# Fitting a minibinder to a Streptomyces Wbl protein

How can a small helical protein grip a surface where oily side chains lie among charged ones, mostly on loops? Covering nonpolar groups is favorable, but polar groups that lose their water need new partners. This is the problem posed by a site on a 4Fe-4S Wbl-type domain-containing protein from Streptomyces.

Target sequence: MHRMTSIQARRMRRPVLQADIDAGARCARPGFDPDFFFRADGEPPATWQAQRAAAVRFCHGCPVRAACEELALRDGDGNPRVDDLVRGGRSGHELVALRGVQAERLAAAISADVASDTEWKALTGIAVELGDEARRTPTRSGGMPHQSVLQRQQNERIAELAAKLAVVRSARRARTGWEVVA

Starting binder, 65 residues: MEEIERELDRIQERLGRGFYDPDELLRMLEDIVRRIGEARDLPRASAFNLRYRAYRYIRELRRAV

Backbone model:
Amino acid sequence: MHRMTSIQARRMRRPVLQADIDAGARCARPGFDPDFFFRADGEPPATWQAQRAAAVRFCHGCPVRAACEELALRDGDGNPRVDDLVRGGRSGHELVALRGVQAERLAAAISADVASDTEWKALTGIAVELGDEARRTPTRSGGMPHQSVLQRQQNERIAELAAKLAVVRSARRARTGWEVVA
Amino acid sequence: MEEIERELDRIQERLGRGFYDPDELLRMLEDIVRRIGEARDLPRASAFNLRYRAYRYIRELRRAV
């Protein structure tokens, strides 16, 4: 398993980061306590301090720690008033501090993630419509248009959808060439 | 798992509108956290993502006090 660097993580789109975390996260093993990274309600400060330190140390051994940290920063995890979690090897207070220092970069990264997701949904929606149209059987019922007319109309709708898909794919290829690392 | 994600999406929408009962949403979020912890067939990384998301909403609601 190759360890991802912070520089690599910062350049990747959210789905790539998530896939790496899903495949390599040290905490993803069966039986791992999901509460390990969270302060319990009423947990004494000294107990939480020891648990927090243990959770940070645990994440240092994770090959996808950098990806996890990047998602924590983009997601806005951590609260300036309450230190109650660990994510990506960082306490909640550390995440707040890092997010403040990196605010401009993170805003750009979040915006790019939103744009990429919107484009993917558009492509998926067009592909579904295209598949539905291609499987559609023109129906004849009492005095309806000729089958050749219905087939021509279906072909025109398919051509229109394919053209829309090509436009979105062309725009994505131009942008993805710039983002090839991700 | 998609059901929990849809519930969280609906909570996020309600938080964005500003028209909600904080105690009701907190109870829903506590139930969601419990259900995430009880799910044995979830990919663990996905379960953690959902739990972190639920914690963010809980902290937002508690700031309203």
């Amino acid at each position: 398993m190759h360890r991802m660097t912070s520089i690599q993580a910062r350049r990747m789109r959210r789905p790539v980061l998530q896939a790496d975390i899903d495949a390599g996260a040290r905490c993803a093993r069966p039986g791992f306590d999901p509460d390990f990274f969270f302060r319990a309600d009423g947990e004494p400060p000294a107990t939480w301090q020891a648990q927090r330190a243990a959770a940070v140390r645990f994440c240092h051994g994770c090959p996808v720690r950098a990806a996890c940290e990047e998602l924590a920063l983009r997601d806005g995890d951590g609260n300036p008033r309450v230190d109650d979690l660990v994510r990506g090897g960082r306490s909640g207070h550390e995440l707040v501090a890092l997010r403040g220092v990196q605010a401009e970069r993170l805003a750009a990264a979040i915006s790019a993630d939103v744009a990429s997701d919107t484009e993917w949904k558009a492509l998926t929606g067009i592909a579904v419509e295209l598949g539905d149209e291609a499987r559609r059987t023109p129906t004849r019922s009492g005095g309806m248009p000729h089958q050749s007319v219905l087939q021509r109309q279906q072909n025109e709708r398919i051509a229109e959808l394919a053209a829309k898909l090509a436009v979105v794919r062309s725009a994505r290829r131009a942008r993805t060439g710039w983002e090839v690392v991700a | 798992m998609e059901e929990i994600e849809r519930e969280l999406d609906r909570i996020q929408e309600r938080l964005g509108r500003g028209f909600y009962d904080p105690d009701e949403l907190l109870r829903m979020l506590e139930d969601i956290v419990r259900r995430i912890g009880e799910a044995r067939d979830l990919p663990r990384a996905s379960a953690f993502n959902l739990r972190y998301r639920a914690y963010r909403y809980i902290r937002e609601l508690r700031r309203a006090v």

All complexes here are computed models, so every binding outcome is a prediction and not a measurement. Changes are always made to the binder, which meets the target mainly through its third helix. Each variant is built on the best design so far and compared with it.

## F48L and R59T

On helix 3, F48 rests against target C27, F32, P34 and F37, while R59 forms a salt bridge with target D84. Is the F48L and R59T variant worth synthesizing for tighter binding?

Yes, predicted binding is far better, and both changes carry forward. L48 meets target P34, F37 and F38, while T59 touches target N79 and hydrogen-bonds to D84. Binder R63 also reaches target R81. Leucine may fit the nonpolar patch more comfortably, though either change could be responsible.

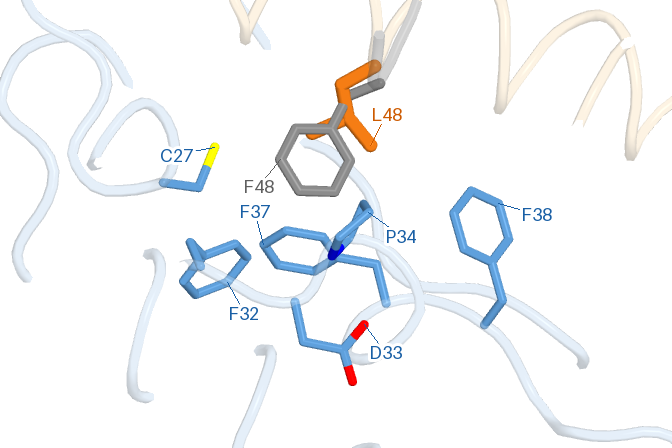
F48L near target F32, P34, F37 and F38, with the old side chain gray, the new one orange and target residues blue. In every panel, a dashed line is a polar contact in that particular model; only those that persist from model to model count as bonds in the text.

## R51K and R56E

Along the same helix, R51 pairs with target D35 and touches P34 and F38, while R56 pairs with target D77. If my budget covers only improvements, does R51K with R56E qualify?

It doesn't; predicted binding falls steeply, and no reliable bound arrangement emerges. Target D75 and D77 plausibly repel glutamate, and lysine lacks arginine's broad hydrogen-bonding tip.

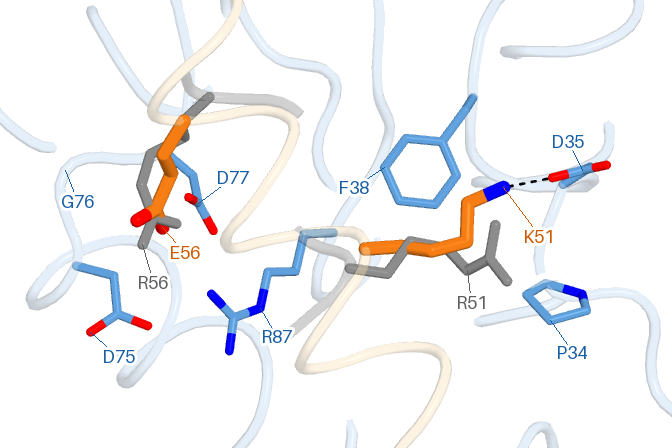
R51K and R56E near target D35, F38, D75 and D77.

## Y52F and R62Q

In mid-helix, Y52 lies against target F38, V86 and R87 and hydrogen-bonds to the V86 backbone. R62 grazes target D41. Would Y52F with R62Q compromise the hold?

Yes, severely, according to the prediction. F52 keeps those neighbors but lacks the hydroxyl for the backbone bond, and Q62 has no lasting partner. Binder Y55 replaces T59 in bonding to target D84. The missing hydroxyl may explain part of the loss.

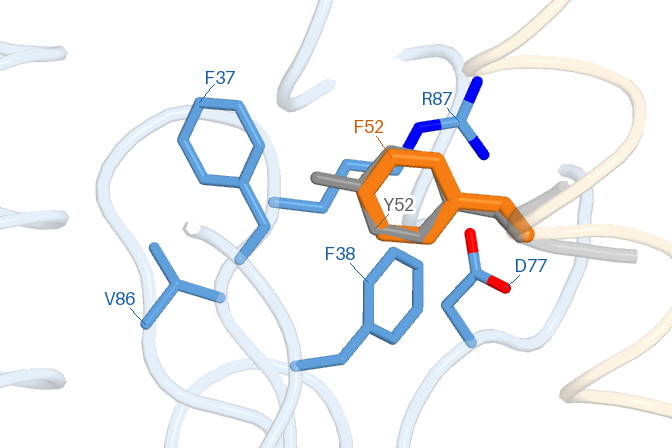
Y52F near target F38, V86 and R87.

## A45P and Y52F

Early in helix 3, A45 touches target I21 and D22, while Y52 bonds to target V86. Is A45P with Y52F worth making?

No, it is predicted to bind worse. P45 adds target A28 and F52 adds target F37, but this packing apparently cannot make up for the lost backbone bond.

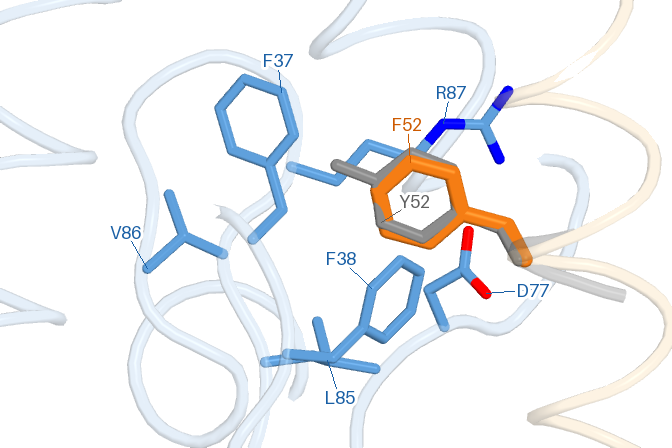
Y52F near target F37, F38, V86 and R87.

## N49D and Y55L

On helix 3, N49 hydrogen-bonds to target Q18 and R87, and Y55 leans on target F38. Does N49D with Y55L earn a place in my budget?

It doesn't; computed binding goes down. D49 keeps the bond to target Q18, loses the one to R87 and brings negative charge near D22. That repulsion may outweigh the new contact between L55 and target L85.

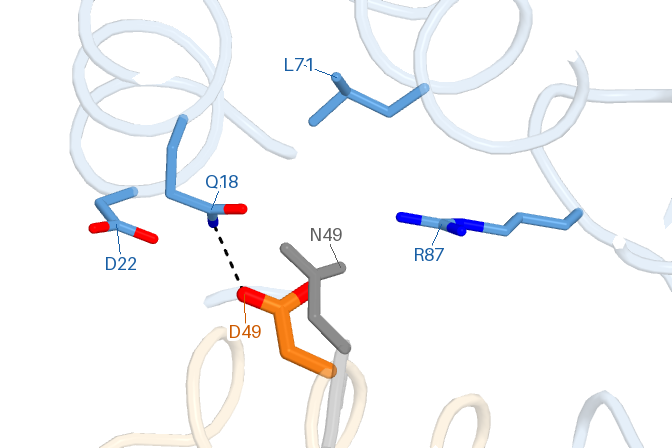
N49D near target Q18, D22 and R87.

## P43A and L48E

P43, in the loop before helix 3, touches target D22, and L48 sits against target P34, F37 and F38. Would P43A with L48E loosen the grip?

Yes, predicted binding is far weaker, with no dependable placement of the binder. Burying a charge in an oily patch is probably costly, and removing proline may also slacken the loop.

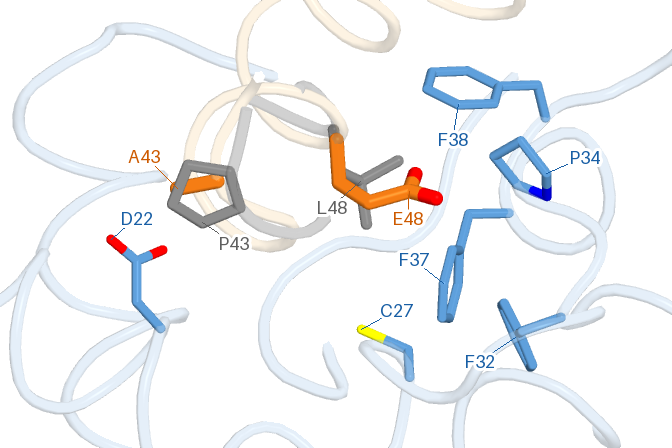
L48E and P43A, laid onto the earlier design's pose, near target D22, P34, F37 and F38.

## A45L and R62L

The methyl group of A45 meets target I21 and D22, while R62 only skims target D41. Should I synthesize A45L with R62L?

No, it is expected to bind far worse. The model yields no trustworthy complex, so contacts cannot explain the drop. Leucine may be too bulky at position 45.

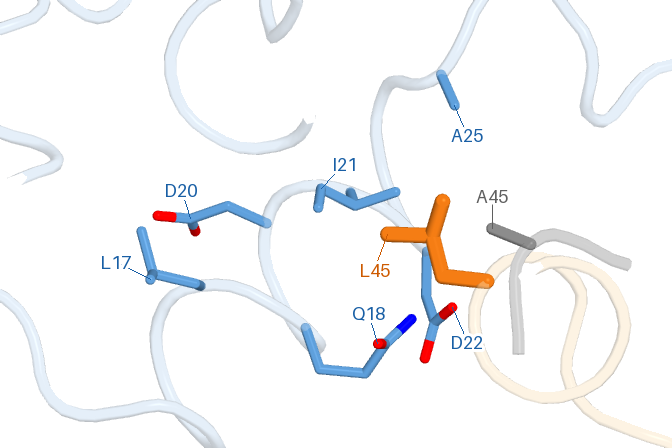
A45L, laid onto the earlier design's pose, near target Q18, I21 and D22.

## N49Q and R62K

N49 links target Q18 and R87, and R62 brushes target D41. Does N49Q with R62K qualify as an improvement?

No, modelled binding declines. Q49 keeps both partners and K62 still brushes target D41, but binder A45 leaves target I21. The longer amide might nudge the helix, although the contacts explain little.

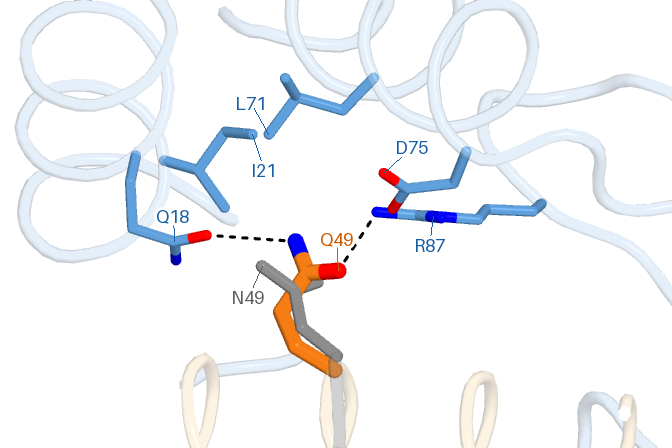
N49Q near target Q18, I21 and R87.

## R56A and E60R

R56 lies against target D75 and forms a salt bridge with D77. A turn later, E60 just reaches target N79. Would R56A with E60R compromise the hold?

Yes, the predicted loss is large. Neither new residue keeps a steady contact, suggesting that an arginine farther along cannot replace one facing the target's aspartates.

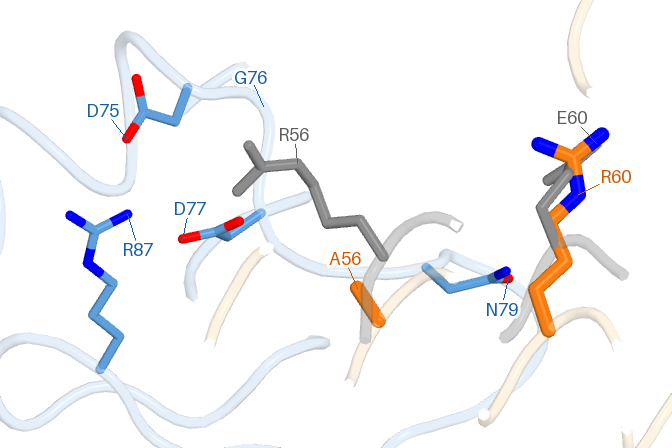
R56A and E60R near target D75, D77 and N79.

## Y52F and Y55L

Both tyrosines touch target F38, and Y52 also bonds to the target's V86 backbone. Is Y52F with Y55L worth synthesizing?

No, expected binding is weaker. Both replacements gain target L85, but the backbone bond disappears, as does the bond from binder T59 to target D84. Oily contact seems a poor substitute for these polar links.

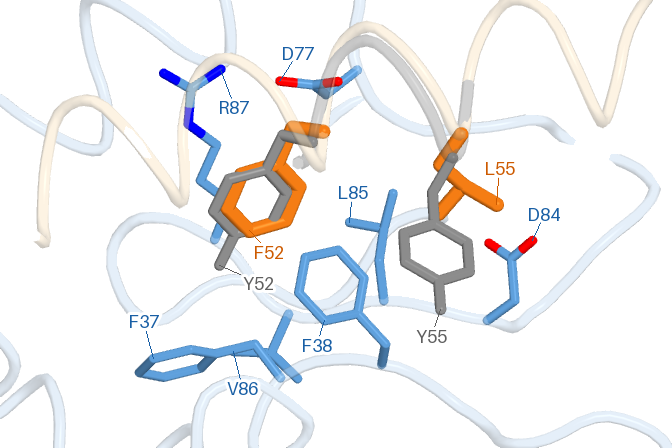
Y52F and Y55L near target F38, D84, L85 and V86.

## R51I and R62Y

R51 combines a salt bridge to target D35 with packing against P34 and F38, while R62 lies at the fringe by target D41. Does R51I with R62Y merit the expense?

It doesn't; predicted binding drops sharply, leaving the binder's position uncertain. Isoleucine cannot form the salt bridge, a plausible cause, though the tyrosine may contribute.

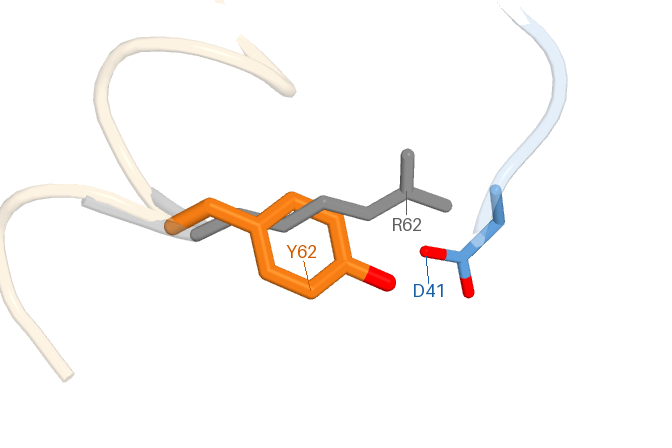
R62Y, laid onto the earlier design's pose, near target D41.

## N49M and Y52F

N49 hydrogen-bonds to target Q18 and R87, and Y52 to target V86. Would N49M with Y52F weaken the grip?

Yes, the computed grip weakens. M49 merely rests on target R87, and F52 adds contact with target F37. The hydrogen bonds from both positions vanish, perhaps leaving the target's polar groups covered but unsatisfied.

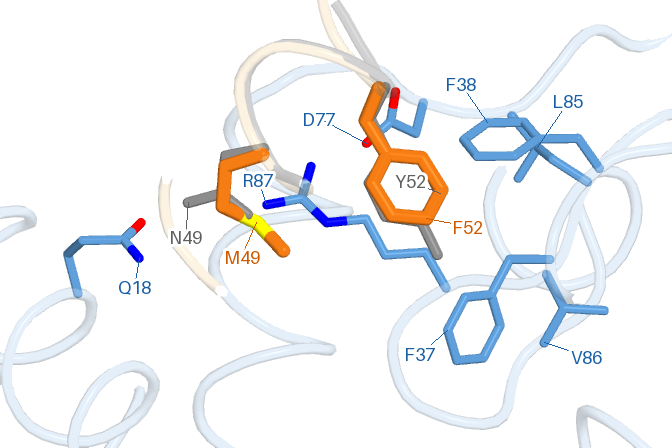
Y52F and N49M near target Q18, F37, V86 and R87.

## A45P and Y55H

A45 sits by target I21 and D22, and Y55 by target F38. Is A45P with Y55H worth making for tighter binding?

Yes, predicted binding improves, and both changes carry forward. P45 touches target D22 and A28. H55 keeps target F38, adds L85 and hydrogen-bonds to D84 in place of binder T59, while binder N49 loses its bond to target R87. Histidine may supply both packing and polarity, and proline is often tolerated at a helix's start, but neither change is tested alone.

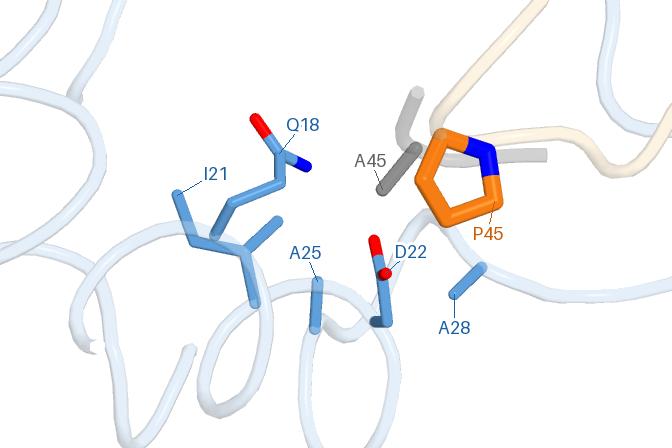
A45P near target I21, D22 and A28.

## G37A and Y52F

On helix 2, binder G37 grazes target P34. Y52 now meets target F37, F38 and R87 and still bonds to V86. Does G37A with Y52F qualify for my budget?

It doesn't; predicted binding falls. A37 makes no lasting contact, and F52 packs more widely but gives up the backbone bond. Repeated losses with different companion changes point toward the hydroxyl.

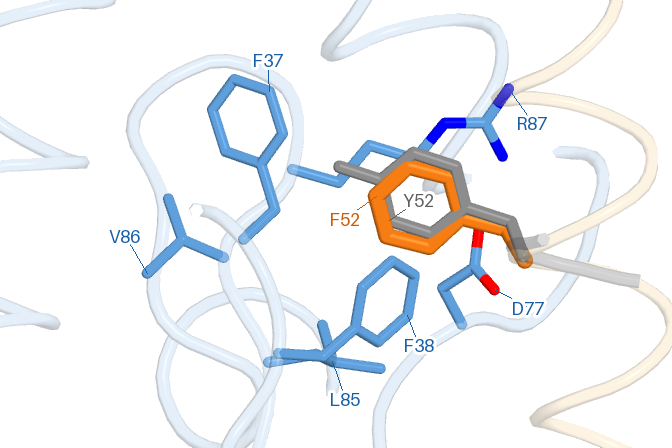
Y52F near target F37, F38, D77, L85 and V86.

## P45S and Y52R

P45 rests against target D22 and A28, while Y52 joins ring packing to its bond with target V86. Would P45S with Y52R compromise the hold?

Yes, the modelled hold is weaker. S45 hydrogen-bonds to target D22 but leaves A28. R52 loses target F37 and the V86 bond, and its charge lies near target R87, which probably repels it.

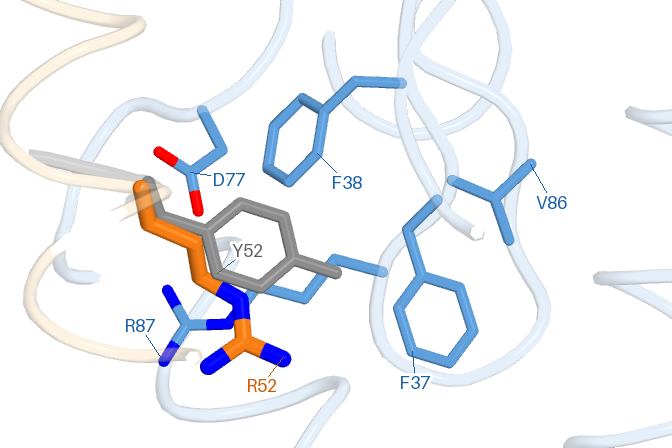
Y52R near target F37, F38, V86 and R87.

## V33G and R44W

V33, on helix 2, skims target D35. R44, opening helix 3, runs along the target loop from A28 to F32 and bonds to the F32 backbone. Should I make V33G with R44W?

No, it is predicted to bind worse. W44 bonds to the target's C27 backbone instead and reaches P34, but abandons R29 through G31. G33 has no steady partner. Poorer loop coverage or a glycine-destabilized helix could be responsible.

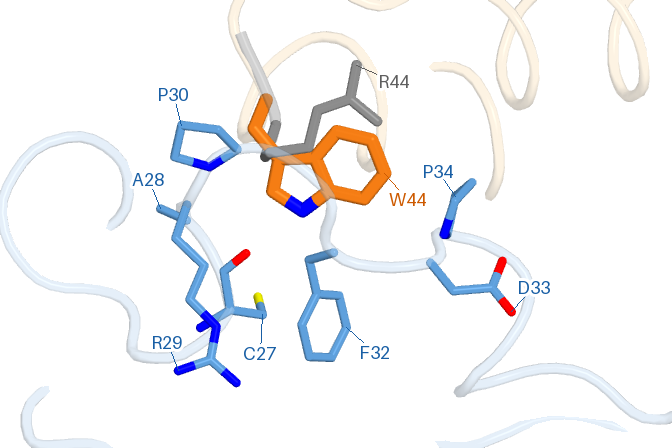
R44W near target C27, A28, F32 and P34.

## G37A and S46V

Binder G37 lightly touches target P34, and S46, on helix 3, has no stable target contact. Does G37A with S46V deserve funding?

It does; predicted binding rises, and both changes are kept. A37 only brushes target P34 and D35, and V46 finds no steady partner, so contacts do not explain the gain. Alanine might stabilize helix 2.

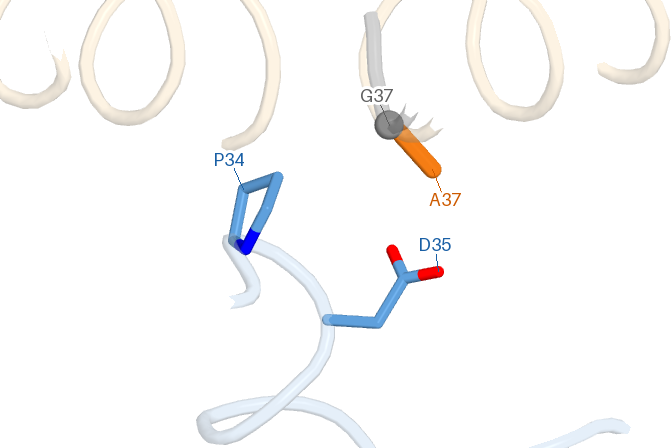
G37A near target P34 and D35.

## What does this target want from a binder?

The overall best design carries G37A, A45P, S46V, F48L, Y55H and R59T. Its interface is modelled with confidence, and its predicted binding is far better than that of the starting design.

Final sequence: MEEIERELDRIQERLGRGFYDPDELLRMLEDIVRRIAEARDLPRPVALNLRYRAHRYITELRRAV

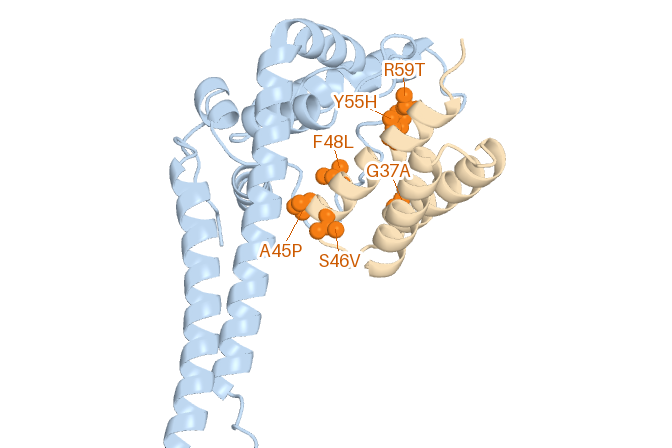
The final complex, with the target pale blue, the binder pale orange and side chains that differ from the start as orange spheres.

The predictions favor a helix that covers target P34, F37 and F38 while satisfying the polar groups around them. On the binder, that means nonpolar leucine at 48, tyrosine at 52 to reach the target's V86 backbone, and a short neutral amide at 49 for target Q18. Arginines suit position 44 along the target loop, 51 beside target D35, and 56 beside target D75 and D77. Compact proline at 45, histidine at 55 facing target D84, and threonine at 59 complete the favored face.

The predictions disfavor acids at 48, 49 or 56, bulk at 45, replacing those arginines, and trading hydrogen bonds for oily contact. Because the changes come in pairs, each single-position preference remains an inference.